# Fitting a minibinder to a Solanum TF-B3 domain-containing protein

The site on this TF-B3 domain-containing protein from Solanum posed a mixed chemical problem. Its strands presented aromatic and aliphatic side chains that needed a close-fitting nonpolar cover, but also backbone groups and acidic side chains that would be costly to take out of water without polar partners. An 88-residue minibinder met this surface mainly with its first strand and its helix.

Target sequence, possibly a single domain of the protein: MEDEEVDENNSQVVVIDKYSSHSVSIPNKFAQQHLPPLASGKSMILEFEDFGGNKFMMEVVHSNYGDYYYLRTGWDRFQNQHKLESGDFIYFSKKNDSYLIYSCKTPKPEELDLQLPNESIERVQVLVKNLCAKDPKCLRLSKKEVEGNLDQNLILQVGEEIILPLHDPIQKKSFTVQLLHADQEEYHIRGREWEEYVAQHNLFIFDETTIFVNKVILDPTAEVQLVNISYHYEITYQTRATNQPQKKPKLLGTTAETSSAPASTAVDNSSAPASTTVDNKNS

Starting binder: MDDRRRLFQFFDLRAGDRRARVRVRLDVETDDDGRTRVEAEATAIDPDDSDDDDEPSPSTTLFFEGPVDDYKLLALALFAAAAFFERA

Predicted starting complex, target first:
């Protein structure tokens, strides 16, 4: 029943861990379907090609102690060239007569900022929305604002969501939000890191806060990775301590200056580097 | 008694002059023991999306087992899209 749909495109992702410094497992399904026959206790040298077309000669071993396959000799060169660390991924594939091995690094929130090149081609403003001061837990967007502007080719049914990464250029850190198709008319941006963003910048203190999201188009020649994303999203804001009834005549200059710097009072999240709390889960 | 969550991700990928928009469906299941499995299926977004005939659209599916957060799900989704893009 599934025989005809057993496709070489289906692969088990292998997670790099502490034990991967000298060898790495090959998923049994891949080994059984695609590797040349290899008797237990034997090994062979195969040529693997990475995403950029670089070739790696690696020893495939069929273990004596079970039905396991792994890479041994040559693996450390691949791992070092791709700078693989614990938590990163690899996957094996076969295309025609070529064996392929691809890798992907798992981003950390702080490292996302270090990986973004400054050589953007352009910034396109794709969202302008006033924040509702009474509901700090979500930003409500119309269907047109999302499907017409933020991502014109987004197709989500009601109840479906994406994880939307946003970069905060003021704090130079990235975070994730949920973009949920909440009902027939609305999408919501929400989530714990959304609430933290709003709190860190004290966005409820002001009479009017406008949220801006820019799509930052990346220079295709500036990417260092083999597979490039064409854009990413930045989030900024503008607050307006509008000419309020000046019942506070003592600090006139502060209202203008503090409108851009209140984040210092909600800095607690900026002192939580990814190295400490990331071992735990959000789930 | 599993907990199931379905997410989507959309990527516009490029390599030189090659460009593609890829959709990834993430099916995340957590069983009663707290083990999490993720299936990430990447397909092209085709403007003529009525599928050229009754042939199934090409796809690349990756499977992951282990704890996840949003960052790992994003990484897995991008990885599936990249693997699909390379095979196309």
């Amino acid at each position: 029943m599934e025989d005809e749909e057993v496709d070489e495109n289906n692969s088990q992702v292998v997670v790099i861990d502490k034990y991967s410094s000298h060898s790495v497992s090959i998923p049994n399904k891949f080994a059984q379907q695609h590797l040349p026959p290899l008797a237990s206790g034997k090994s062979m040298i195969l040529e693997f090609e990475d995403f950029g077309g670089n070739k790696f000669m690696m020893e495939v071993v069929h273990s004596n102690y079970g039905d396991y396959y792994y890479l041994r000799t040559g693996w450390d060169r691949f791992q070092n060239q791709h700078k693989l660390e614990s938590g990163d991924f690899i996957y094996f594939s076969k295309k025609n007569d070529s064996y392929l091995i691809y890798s992907c690094k798992t981003p950390k929130p702080e490292e996302l900022d270090l990986q973004l090149p400054n050589e953007s081609i352009e910034r396109v403003q794709v969202l302008v929305k006033n924040l509702c001061a009474k509901d700090p837990k979500c930003l409500r967007l119309s269907k047109k604002e999302v499907e017409g502007n933020l991502d014109q080719n987004l197709i989500l049914q009601v109840g479906e969501e994406i994880i939307l990464p946003l970069h905060d250029p003021i704090q130079k850190k990235s975070f994730t939000v949920q973009l949920l198709h909440a009902d027939q008319e609305e999408y919501h941006i929400r989530g714990r890191e959304w609430e933290e963003y709003v709190a860190q910048h004290n966005l409820f203190i002001f009479d009017e806060t406008t949220i801006f999201v820019n799509k930052v188009i990346l220079d295709p020649t500036a990417e260092v990775q083999l597979v490039n994303i064409s854009y990413h999203y930045e989030i900024t804001y503008q607050t307006r301590a509008t000419n309020q009834p000046q019942k506070k005549p003592k600090l006139l200059g502060t209202t203008a200056e503090t409108s851009s710097a209140p984040a210092s009072t909600a800095v607690d999240n900026s002192s939580a580097p990814a190295s400490t709390t990331v071992d735990n889960k959000n789930s | 008694m599993d907990d199931r969550r379905r997410l989507f991700q959309f990527f516009d990928l490029r390599a030189g002059d090659r460009r593609a928009r890829v959709r990834v469906r993430l099916d995340v299941e957590t069983d009663d023991d707290g083990r999490t499995r993720v299936e990430a299926e990447a397909t092209a977004i085709d403007p003529d999306d009525s599928d050229d005939d009754d042939e199934p659209s090409p796809s690349t599916t990756l499977f992951f087992e282990g704890p996840v957060d949003d960052y790992k799900l994003l990484a897995l989704a991008l990885f599936a899209a990249a693997a699909f893009f390379e095979r196309a």

Nothing here was measured; every structure and outcome came from computation. Each variant was compared with the working design, the best one up to that point. Target residues are labelled as such, and all others belong to the binder.

## 1. F79L

F79, on the helix, lay against a largely aromatic patch that included target V13, F89, Y91, Y102 and C104. Replacing it with leucine was favored by the calculation, and the variant became the working design.

L79 kept target V13, Y91 and C104. Along the helix, D70 gained a hydrogen bond to target Q178, Y71 reached target P107 and K72 met target G87, although D12 on the first strand lost its hydrogen bonds to target S230 and Y231. The smaller side chain may have let the whole helix settle more comfortably.

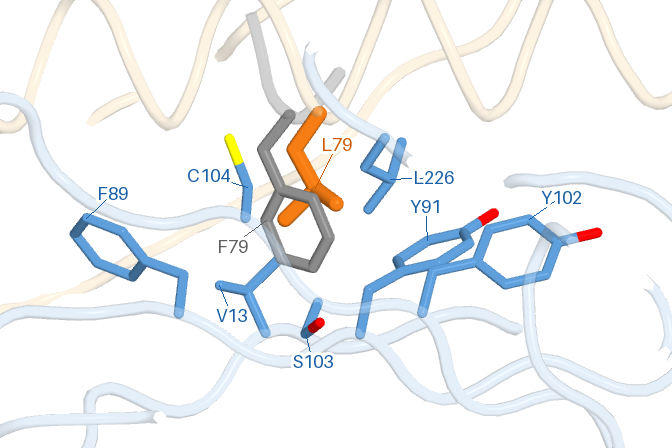
F79L with the old side chain in gray, the new one in orange, and target residues including V13, F89, Y91 and C104 in blue. The close-ups each come from a single predicted structure, whose polar contacts are dashed; the text follows the consensus of the predictions, so the two can differ.

## 2. L13S+Y71L

L13, on the first strand, had no stable partner on the target. Y71, on the helix, rested against target P107, P109 and T176 and hydrogen-bonded to the backbone of target S174. The pair ranked far worse and was dropped.

The binder could not be placed reliably, leaving no new contacts to interpret. Losing the tyrosine's ring and hydroxyl was one plausible cause, but serine might also have destabilized the strand.

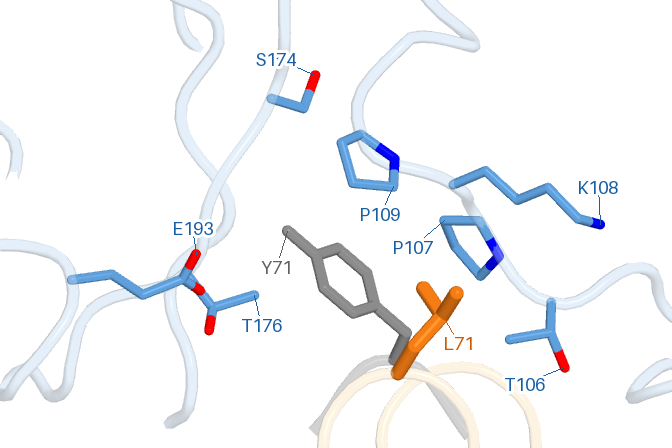
Y71L, with the variant superimposed on the earlier design's pose, near target P107, P109, S174 and T176.

## 3. D12E+S57G

D12 only brushed target residues N228 through Y231, and S57 sat in a loop without lasting contact. The ranking hardly moved, so the working design stayed.

E12 grazed the same stretch and target N153, while G57 remained unengaged. Lengthening the acid apparently brought no useful partner within reach.

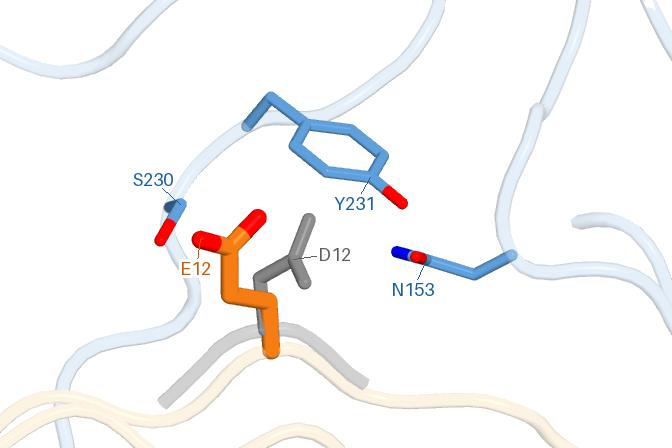
D12E beside target N153, S230 and Y231.

## 4. R14V+K72R

R14, on the first strand, made glancing contact with target L218, P220 and S230. K72, on the helix, leaned on target G87, F89 and T106. The calculation was indifferent to this variant, and it was not kept.

V14 skimmed target V227, R72 retained only target F89, and L78 lost its packing against target V227. The contacts given up seemed to matter little, unless the two mutations offset each other.

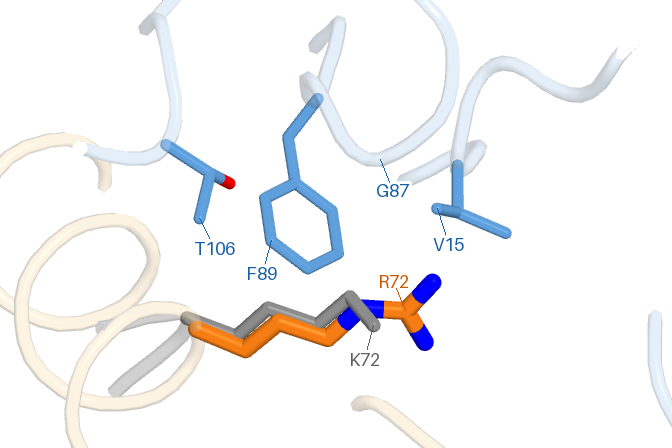
K72R with target V15, G87, F89 and T106.

## 5. R14G+Y71G

This variant removed the side chains of R14, loosely associated with target L218, P220 and S230, and of Y71, seated against target P107, P109 and T176. It was predicted to impair binding and was set aside.

G14 just reached target N228. G71 kept only faint contact with target T106 and P107, and the hydrogen bond to target S174 disappeared. Its neighbors also loosened, D70 from target Q178 and K72 from target G87. Since valine had been tolerated at position 14, the missing tyrosine was the likelier cause, though glycine could have made either segment too flexible.

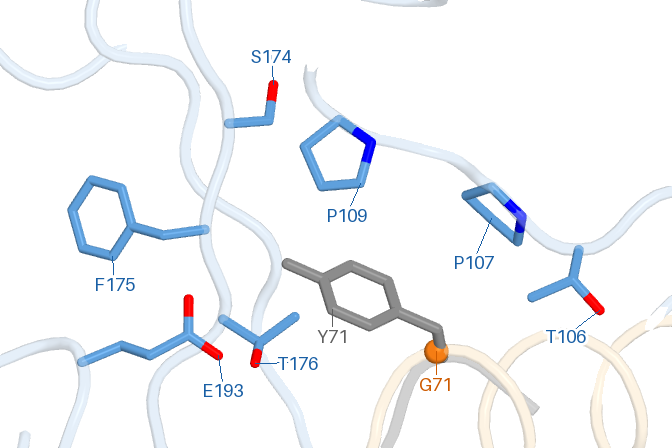
Y71G among target T106, P107, P109, S174 and T176.

## 6. E86A

Near the end of the helix, E86 lay against target Y102, and its backbone hydrogen-bonded to target K95. Alanine ranked about the same and was not adopted.

A86 touched target F51 and Y102. Elsewhere, D12 regained a backbone hydrogen bond to target S230, while K72 left target G87. The carboxylate appeared dispensable beside these aromatic rings.

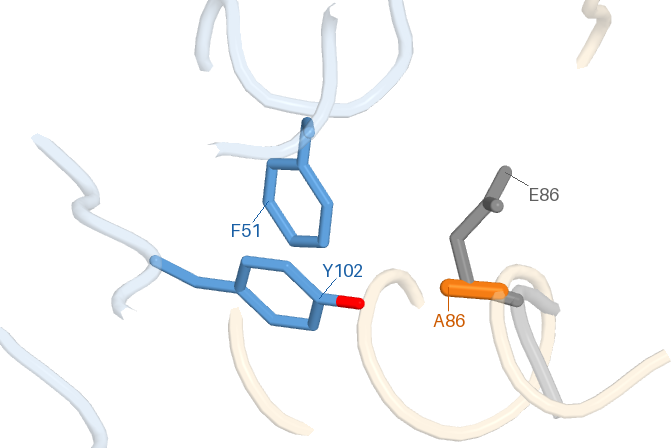
E86A next to target F51 and Y102.

## 7. F8R+K72Q

F8, on the first strand, covered target L156 and E160 and paired through its backbone with target E161. K72 contacted target G87, F89 and T106. Together the mutations were predicted to improve binding, and both were carried forward.

R8 preserved the packing and strand pairing while adding a salt bridge to target E160. Q72 hydrogen-bonded to the backbone of target G87 and stayed against target F89 and T106. R6 also engaged target E160 and E161, and Y71 met target E193, although D70 released target T176.

Arginine plausibly suited this acidic edge because its aliphatic stem could still pack while its tip answered the charge. The glutamine also gained a polar partner, however, so neither mutation could be credited alone.

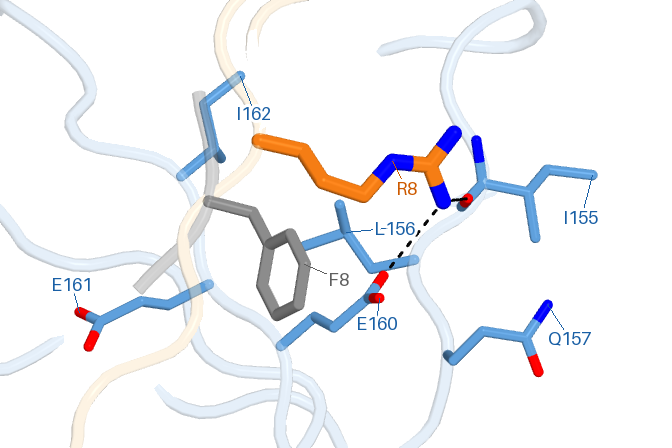
F8R alongside target L156, E160 and E161.

## 8. D51N+L78Q

D51 was a loop residue with no persistent contact, whereas L78, on the helix, nestled against target C104, L226 and V227. Predicted binding was essentially unchanged, and the working design stood.

N51 stayed free. Q78 kept target C104 and V227 and hydrogen-bonded to the latter's backbone, which may have compensated for the loss of nonpolar packing.

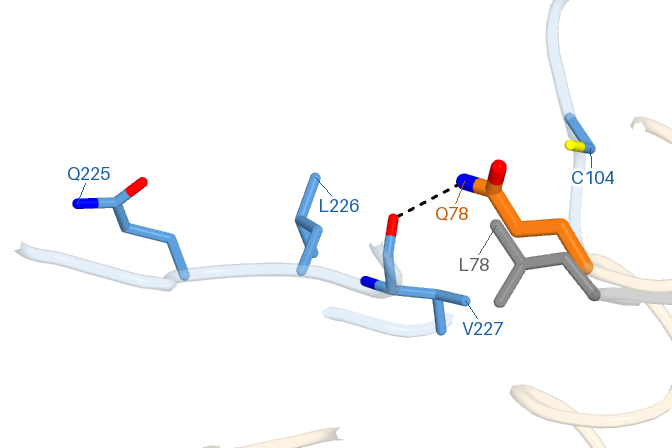
L78Q near target C104, Q225, L226 and V227.

## 9. S50P+A83V

S50, in a loop, had no regular contact with the target, and A83, on the helix, touched target Y91. This variant ranked better and became the working design.

P50 settled against target N153, to which R21 also gained a hydrogen bond. V83 spanned target Y91 and Y102. Proline may have steadied the loop while valine filled space between the tyrosines, but their contributions were not separated.

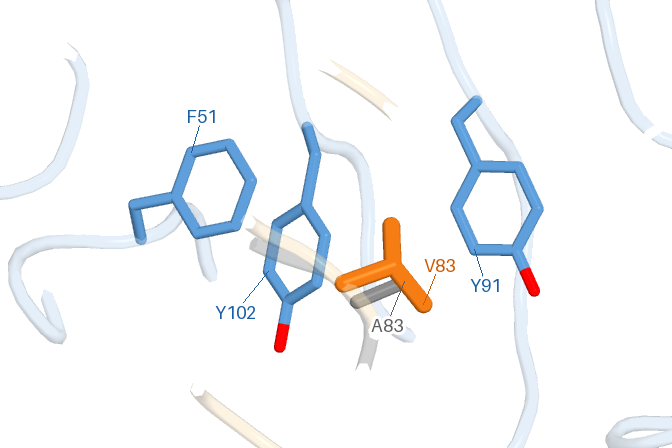
A83V with target F51, Y91 and Y102.

## 10. F11L+A75M

F11, on the first strand, rested on target I229, and A75, on the helix, faced target F89 and T106. The calculation disfavored the combination, and it was discarded.

L11 had no sustained contact, and M75 found only the partners alanine already had. F63 and L76 gained contact with target V13, but R8 lost a hydrogen bond to the backbone of target I155, and target N153 lost its hydrogen bond with R21 and its packing with I45. Methionine may have shifted the binder by crowding a snug spot, or the phenylalanine may simply have been missed.

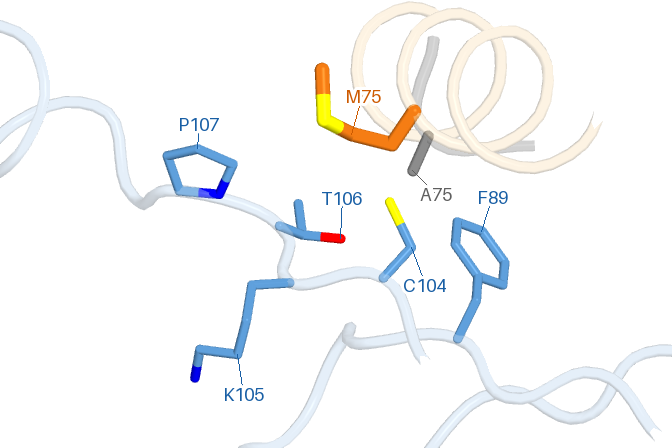
A75M facing target F89, C104 and T106.

## 11. F63T

F63, on the fourth strand, made only slight contact with target V13. Threonine left the ranking where it was and was not retained.

T63 grazed target E8, N10, S11 and V13, and R8 lost its hydrogen bond to target I155. The ring seemed to contribute little at this margin of the interface.

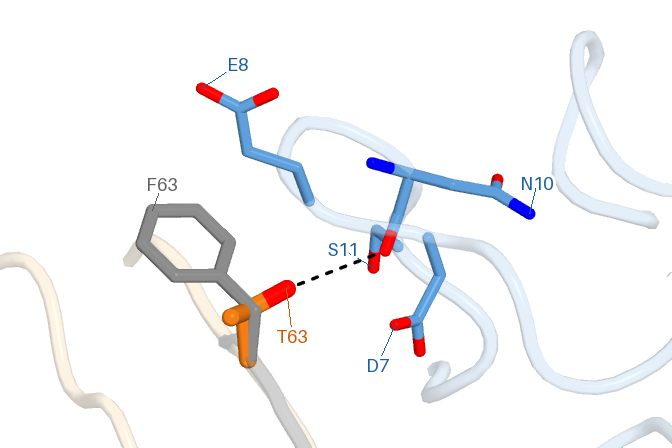
F63T near target D7, E8, N10 and S11.

## 12. Y71R

Y71 now lay against target P107, P109, T176 and E193 and hydrogen-bonded to that glutamate. Arginine ranked worse, so the tyrosine stayed.

R71 formed a salt bridge with target E193, hydrogen-bonded to the backbones of target K108 and S174, and packed along the target loop from P107 to L112. It no longer touched target T176, however, and more distant contacts with target N153 and I155 were lost. A rigid aromatic ring probably fitted the prolines better than a flexible, charged chain did. This single mutation also supported the suspicion that losing tyrosine had hurt the leucine and glycine variants.

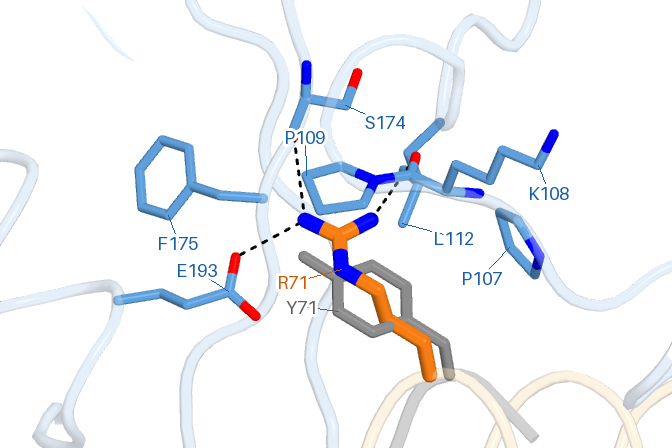
Y71R among target P107, K108, P109, S174 and E193.

## 13. R21Q

R21, on the second strand, formed a salt bridge with target D151 and a hydrogen bond with target N153. Glutamine was neither favored nor disfavored, and arginine remained.

Q21 held no steady contact at all. The original interactions may have been exposed enough that water could replace them at little cost.

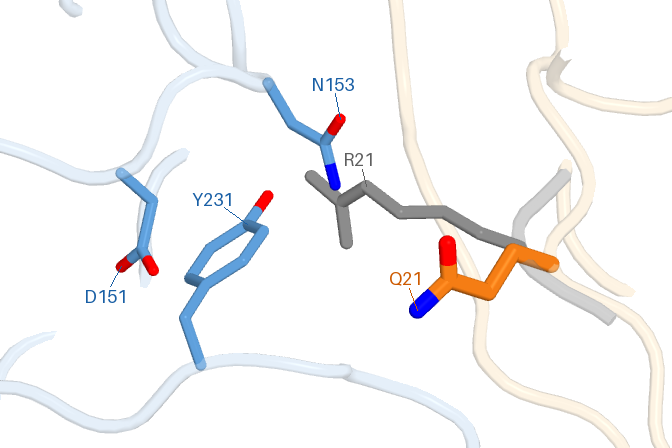
R21Q beside target D151, N153 and Y231.

## 14. F63Y

Here F63, which merely skimmed target V13, acquired a hydroxyl. The variant ranked level with the working design and was not taken forward.

The backbone of Y63 hydrogen-bonded to target S11, and L74 reached target P165. Meanwhile, I45 and P50 left target N153, and R8 lost its bond to target I155. As with threonine, the side chain at this position appeared to matter little.

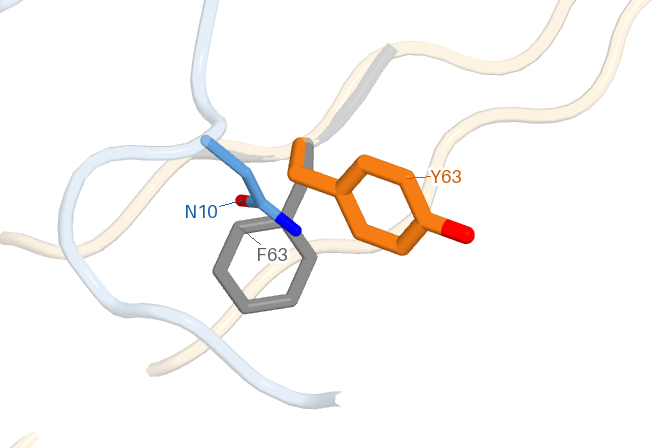
F63Y next to target N10.

## 15. R21M

This mutation put an uncharged, nonpolar chain in place of the arginine that engaged target D151 and N153. The calculation registered no real difference, and the working design was kept.

M21 only brushed target N153, I45 and P50 lost their packing there, and R8 again released target I155. Together with the glutamine result, this suggested that the salt bridge to target D151 was optional.

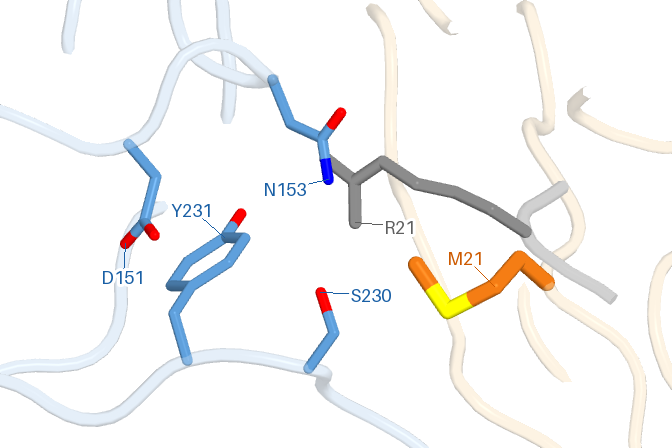
R21M with target D151, N153, S230 and Y231.

## 16. D12T+L76Y

D12 lay against target Y231, and L76, on the helix, against target F89. The pair was predicted to impair binding and was rejected.

T12 kept only a faint contact with target N228, while Y76 stayed on target F89. L79 gained target F89 and L62 gained target N10, but F64 lost target V15, and I45 and P50 lost target N153. The bulkier tyrosine may have disturbed nearby packing, although the loss at position 12 could also have been responsible.

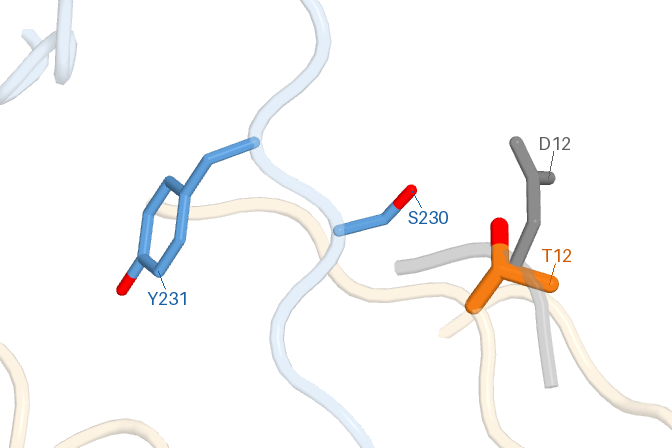
D12T near target S230 and Y231.

## The final design and what the target wants

The best design was variant 9, which carried F8R+S50P+K72Q+F79L+A83V. It ranked far better than the start, and its interface was predicted with confidence.

Final binder: MDDRRRLRQFFDLRAGDRRARVRVRLDVETDDDGRTRVEAEATAIDPDDPDDDDEPSPSTTLFFEGPVDDYQLLALALLAAAVFFERA

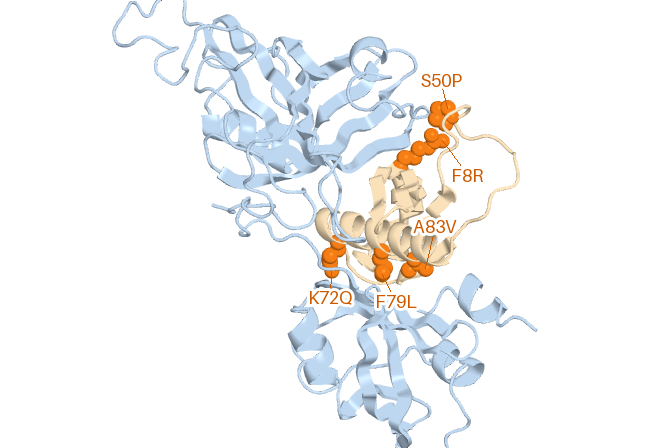
The whole final complex, with the target in pale blue, the binder in pale orange, and side chains that differ from the start as orange spheres.

Along the helix, the predictions favored moderately sized nonpolar side chains against the target's aromatic surface. Leucine was preferred to phenylalanine at position 79, and V83, introduced together with P50 in the loop, bridged target Y91 and Y102. Position 71 was best served by tyrosine, with its ring against target P107 and P109 and a hydrogen bond to target E193.

At the polar edges, the calculation favored R8 and Q72 as a pair. The arginine met target E160 from a strand already backbone-paired with target E161, and the glutamine bonded to the backbone of target G87. L7, Q9, L73 and L74 covered target I163, though they were never varied.

The predictions argued most clearly against replacing Y71. They also suggested caution about enlarging A75 or L76 and about giving up the packing of F11 or D12, though those changes were tested only in pairs. Positions 21, 63, 78 and 86 tolerated the substitutions tried. A salt bridge alone was a poor guide to predicted binding: losing one at position 21 made little difference, and gaining one at position 71 did not make up for the tyrosine.